Student: The target is a DUF1508 domain-containing protein from Cytophagia: MGYFEIKKRRDGQILLNLKSSNSMTILTTEGYNSAEDYAESMEAIKKNAINDACYVIKETADRKFYFDLKAANGSVIGKSGIYMTKAAAGRGVDAVKRNAPDAHLKE

The starting nanobody is: EVQLVESGGGLVQAGESLRLSCAASGSDYDISAAGWYRQPPGKQREGVAAIYFGDDIDYAESVKGRFAISKANAKNTVYLQMNSLRPEDTAVYYCKVSDVFDEYWGQGTQVTVSS

How does it sit, numbering each chain sequentially?

Tutor: All structures and outcomes here are computed predictions, plausible but untested by experiment. In the binder's CDR1, D28 forms a salt bridge with target R10, and D30 with target K7 and K19. In CDR2, F53 rests against target M24, T25, I26, G81 and Y83, while binder Y52 lies against target K64, Y83 and M84. In CDR3, F101 meets target K79. This design is the parent until a candidate surpasses it.

Student: What happens with Y52A/F101H?

Tutor: Predicted binding is far weaker. Alanine removes the ring lying against target Y83 and M84, and histidine offers target K79 a smaller, more polar ring. No reliable pose emerges, and either loss could be responsible.

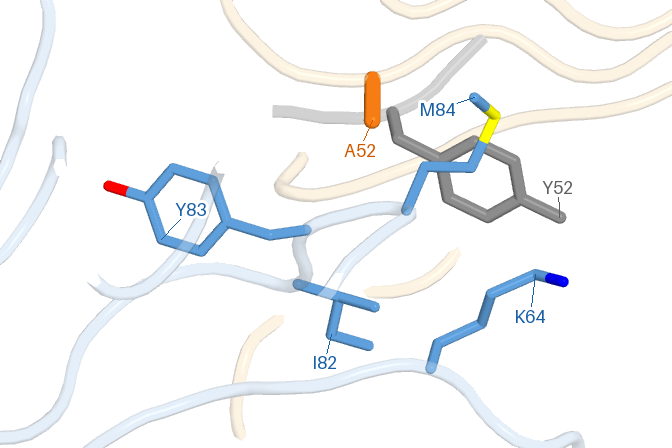
Y52A overlaid on the parent's pose, with the old side chain gray, the new one orange, and target K64, Y83 and M84 blue. The close-ups each come from a single predicted structure, whose polar contacts are dashed; the description keeps to bonds found in a majority of the models.

Student: And D56T/F101Y?

Tutor: This pair is expected to reduce affinity greatly. Threonine replaces an acid beside target M84, and tyrosine adds a hydroxyl to the ring at target K79. The candidate cannot be placed with confidence, so the cause is unclear.

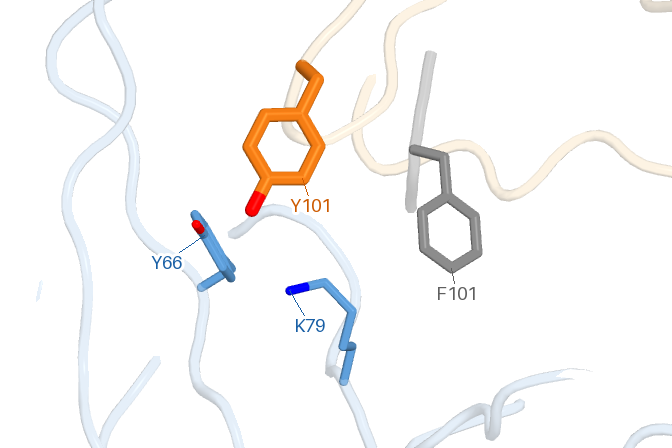
F101Y overlaid on the parent's pose, near target Y66 and K79.

Student: What about D28E/Y52F/D56N/S98N?

Tutor: It is inferior by the score. The acid paired with target R10 lengthens, binder Y52 loses its hydroxyl, binder D56 loses its charge, and a larger amide replaces the serine grazing target I82. With the pose uncertain, I cannot single out one substitution.

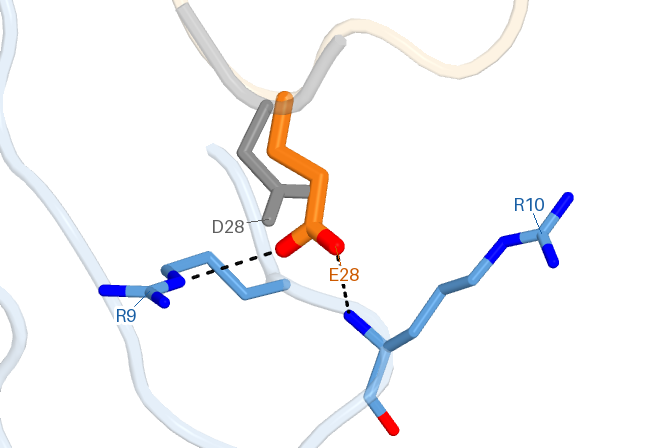
D28E beside target R9 and R10.

Student: What does Y52E do alone?

Tutor: It makes predicted binding much weaker, with no dependable pose. Glutamate could in principle pair with target K64, but it probably cannot replace a broad ring against target Y83 and M84.

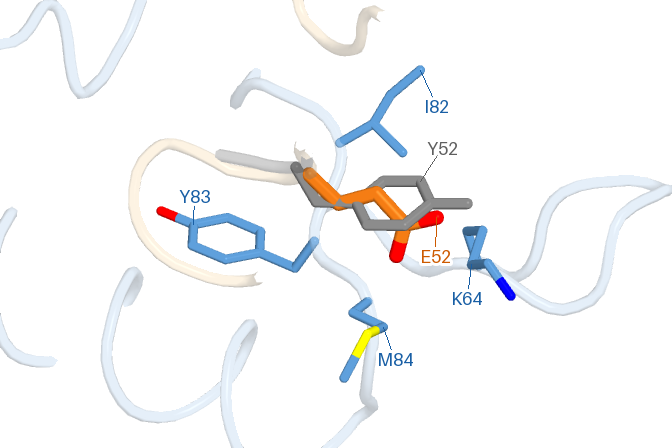
Y52E overlaid on the parent's pose, near target K64, Y83 and M84.

Student: How does D28P/Y29N/Y52I/F53S fare?

Tutor: By the score, it is far inferior. It gives up the acid facing target R10 and three aromatic rings, including binder Y29 against target L15 and T28. Losing so much contact surface plausibly explains why it finds no settled position.

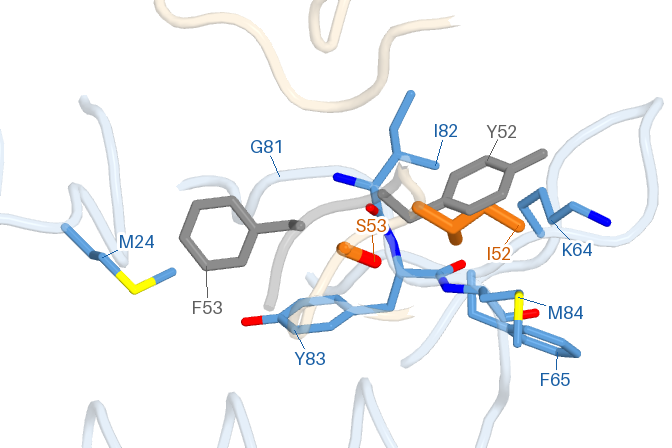
F53S and Y52I overlaid on the parent's pose, near target M24, K64, Y83 and M84.

Student: And Y52F by itself?

Tutor: Predicted binding is far weaker. The ring that met target K64, Y83 and M84 remains, yet the pose becomes unreliable. That suggests the hydroxyl matters, although the parent's contacts do not show why. The earlier combination containing Y52F suffers less, so its effect may depend on the accompanying substitutions.

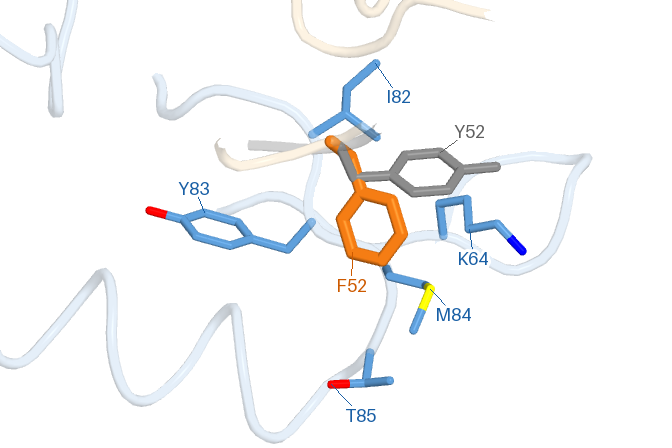
Y52F overlaid on the parent's pose, near target K64, Y83, M84 and T85.

Student: What of D28E/Y29F/S32N/D56Q?

Tutor: Expect a large reduction in affinity. Binder Y29 loses the hydroxyl that can bond to target R9, and the side chains meeting target R10, I82 and M84 all lengthen. These polar contacts may need precise spacing, but there is no trustworthy pose to confirm it.

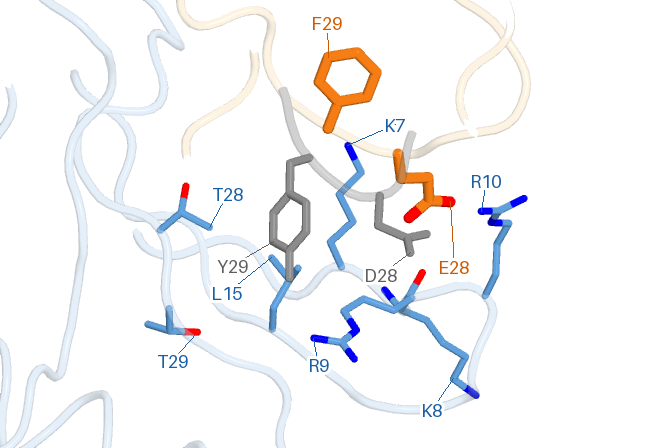
D28E and Y29F overlaid on the parent's pose, near target R9, R10, L15 and T28.

Student: And S32V/Y52I/I57N/F101L?

Tutor: It is far inferior by the score, so the start remains the parent. Valine lacks the serine hydroxyl that can bond to the backbone of target I82, aliphatic chains replace the rings at target Y83 and K79, and a residue grazing target M84 turns polar. The new contacts cannot be predicted reliably.

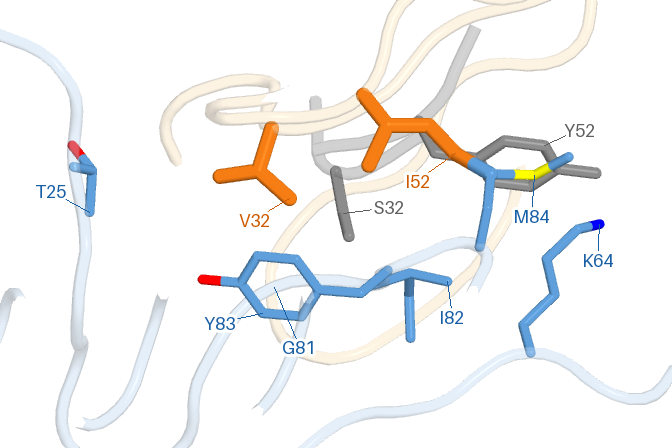
Y52I and S32V near target K64, G81, I82 and Y83.

Student: What does Y29I/A33S give?

Tutor: Predicted binding is stronger, and this becomes the parent. Binder I29 only brushes target K7, giving up tyrosine's contacts with target R9, L15 and T28, while binder S33 has no lasting partner. Nearby, binder D28 leaves target R9 and R10 for K7, binder S27 meets target R10, and binder D30 gains a hydrogen bond to target N17. The benefit may come from CDR1 settling differently, though neither substitution can be credited alone.

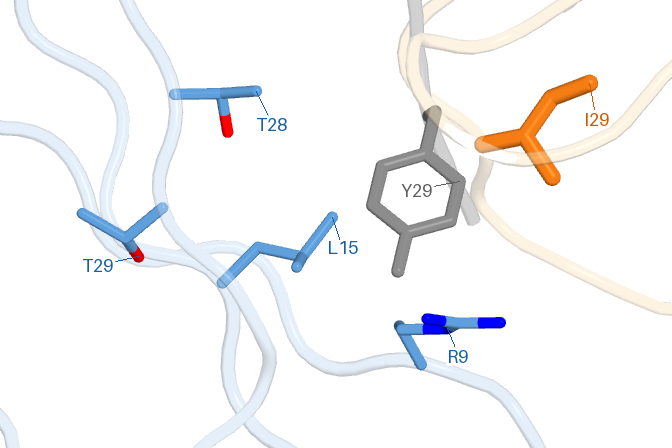
Y29I near target R9, L15 and T28.

Student: From that parent, what about G26A/F53L?

Tutor: It is expected to reduce affinity sharply, and its placement is uncertain. Binder G26 bonds through its backbone to target R10, and alanine may restrict that backbone. Leucine may cover less of the surface around target T25, I26 and Y83 than phenylalanine does.

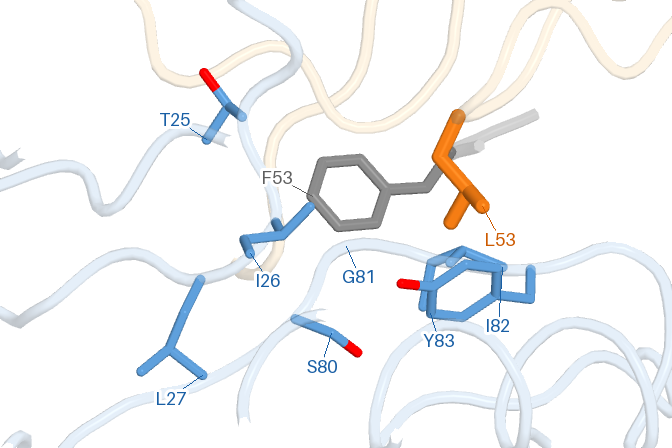
F53L overlaid on the parent's pose, near target T25, I26, I82 and Y83.

Student: And G54D/D56L/D102N/E103S?

Tutor: This candidate is superior by the score and becomes the parent. The pose shifts. Where glycine only grazed target Y83, binder D54 forms a salt bridge with target R98 and backbone hydrogen bonds to target S20 and N22. Binder position 56 moves from target M84 to A88 and R91, whose methyl group and aliphatic stem suit leucine. Binder N102 gives up a salt bridge to target R9, and position 103 still has no steady partner. The new helix contacts plausibly outweigh the losses, but all four substitutions arrive together.

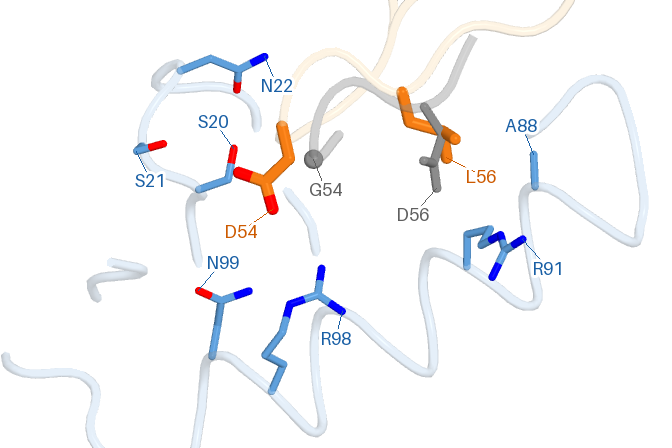
G54D and D56L, with the old binder overlaid on the new pose, near target S20, N22, A88, R91 and R98.

Student: What does V100W do?

Tutor: Predicted binding becomes much weaker. Binder V100 nestles against target T28, K79, S80 and G81. Tryptophan is probably too bulky for that spot, and no convincing pose remains.

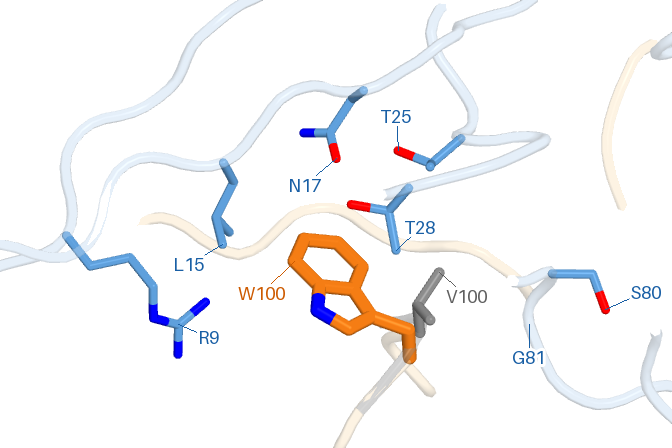
V100W near target T28, S80 and G81.

Student: How about D54Q/D55Y?

Tutor: It is far inferior by the score. Binder Q54 hydrogen-bonds to target S21 and N22 but loses the salt bridge to target R98. Binder Y55 gives up aspartate's hydrogen bond to target N22 and finds no replacement. Binder D30 and Y52 lose contacts too, so short acids seem to suit this turn better.

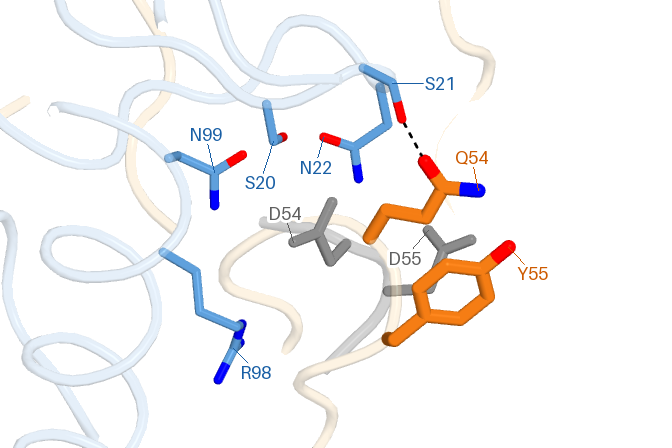
D54Q and D55Y near target S21, N22 and R98.

Student: What if S33A/D54G restores two starting residues?

Tutor: That is expected to reduce affinity. Binder position 33 brushes target M24 and I82 either way. Binder G54 keeps the backbone bonds to target S20 and N22 but cannot pair with target R98, and binder F53 loses contact with target R91. The missing charge is the likelier cause, though it is not isolated.

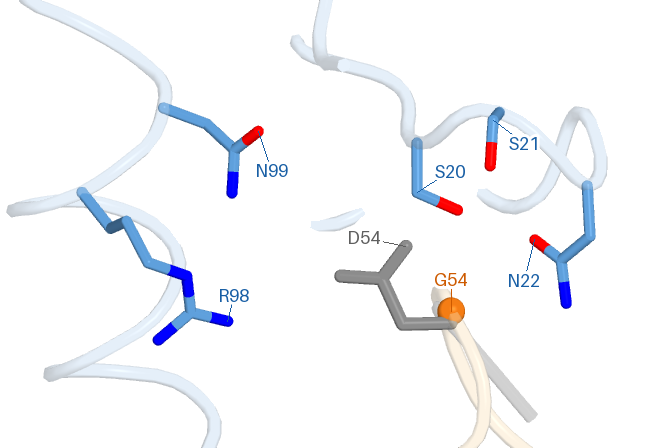
D54G near target S20, N22 and R98.

Student: And I29W/D30E/F53M/D55N?

Tutor: Predicted binding is weaker. Binder W29 finds no stable contact. Binder E30 keeps the salt bridge to target K19 but loses the one to K7 and the hydrogen bond to N17. Binder M53 still touches target I26, Y83 and A95, but no longer R91 or G92, while binder N55 retains the bond to target N22. The losses at binder positions 30 and 53 seem the best explanation.

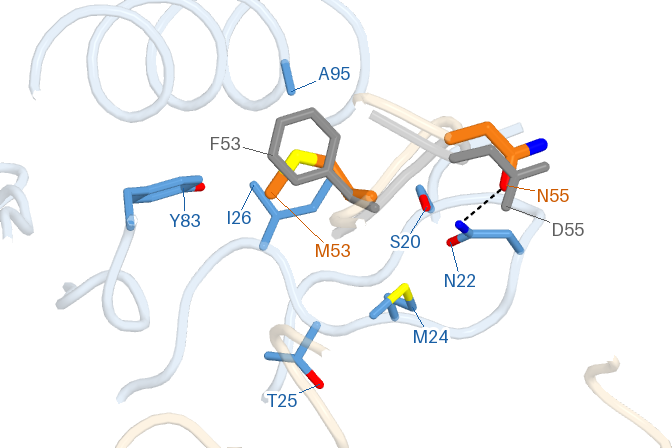
F53M and D55N near target S20, N22, I26, Y83 and A95.

Student: What does I57A do?

Tutor: It is expected to enhance affinity, and it is carried forward. Neither isoleucine nor alanine steadily touches the target here, but the binder's framework residue K71 gains a hydrogen bond to the backbone of target N22. The effect is presumably indirect, perhaps because a smaller side chain lets CDR2 settle differently.

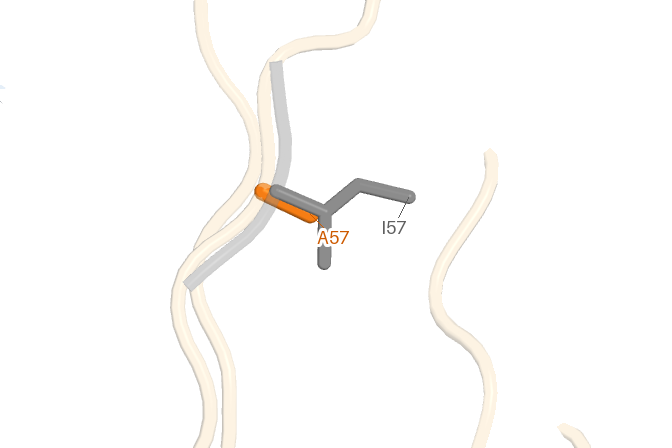
I57A, with no target residue near enough to be drawn.

Student: Which design is best overall?

Tutor: The one carrying Y29I/A33S/G54D/D56L/I57A/D102N/E103S. It is far superior to the start by the score, and its interface is predicted with confidence. Its sequence is: EVQLVESGGGLVQAGESLRLSCAASGSDIDISSAGWYRQPPGKQREGVAAIYFDDLADYAESVKGRFAISKANAKNTVYLQMNSLRPEDTAVYYCKVSDVFNSYWGQGTQVTVSS

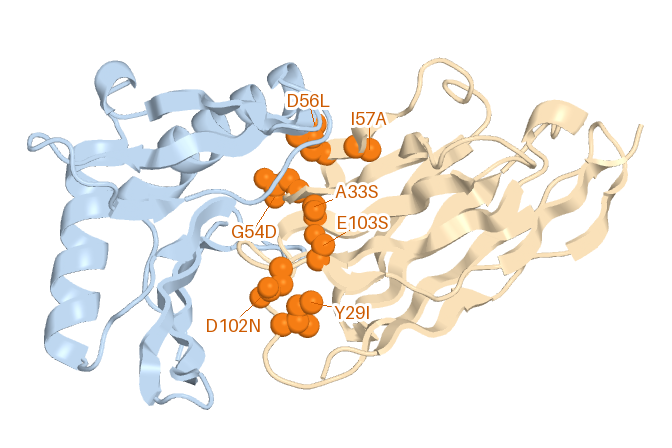
The final complex, with the target pale blue, the binder pale orange, and side chains that differ from the start as orange spheres.

Student: So what does this target want from a binder?

Tutor: The predictions favor a CDR2 that combines nonpolar packing with short acids. Binder Y52 lies against target Y83 and A88, binder F53 spans target I26, Y83 and the helix from R91 to A95, and binder L56 meets target A88 and R91. Beside them, binder D54 pairs with target R98, binder D55 bonds to target N22, and binder D58 to target T85.

In CDR1, they favor aspartate at 30, facing target K7, N17 and K19. In CDR3, they favor a compact valine at 100 against target T28, K79 and S80, with phenylalanine at 101 against target L15 and T28. Away from direct contact, alanine is preferred to isoleucine at binder position 57.

The clearest things to avoid are tryptophan at binder position 100 and, at least in the starting pose, replacing binder Y52, even with phenylalanine. The predictions also discourage giving up binder D30, F53, D54 or F101, though that evidence comes only from combined substitutions.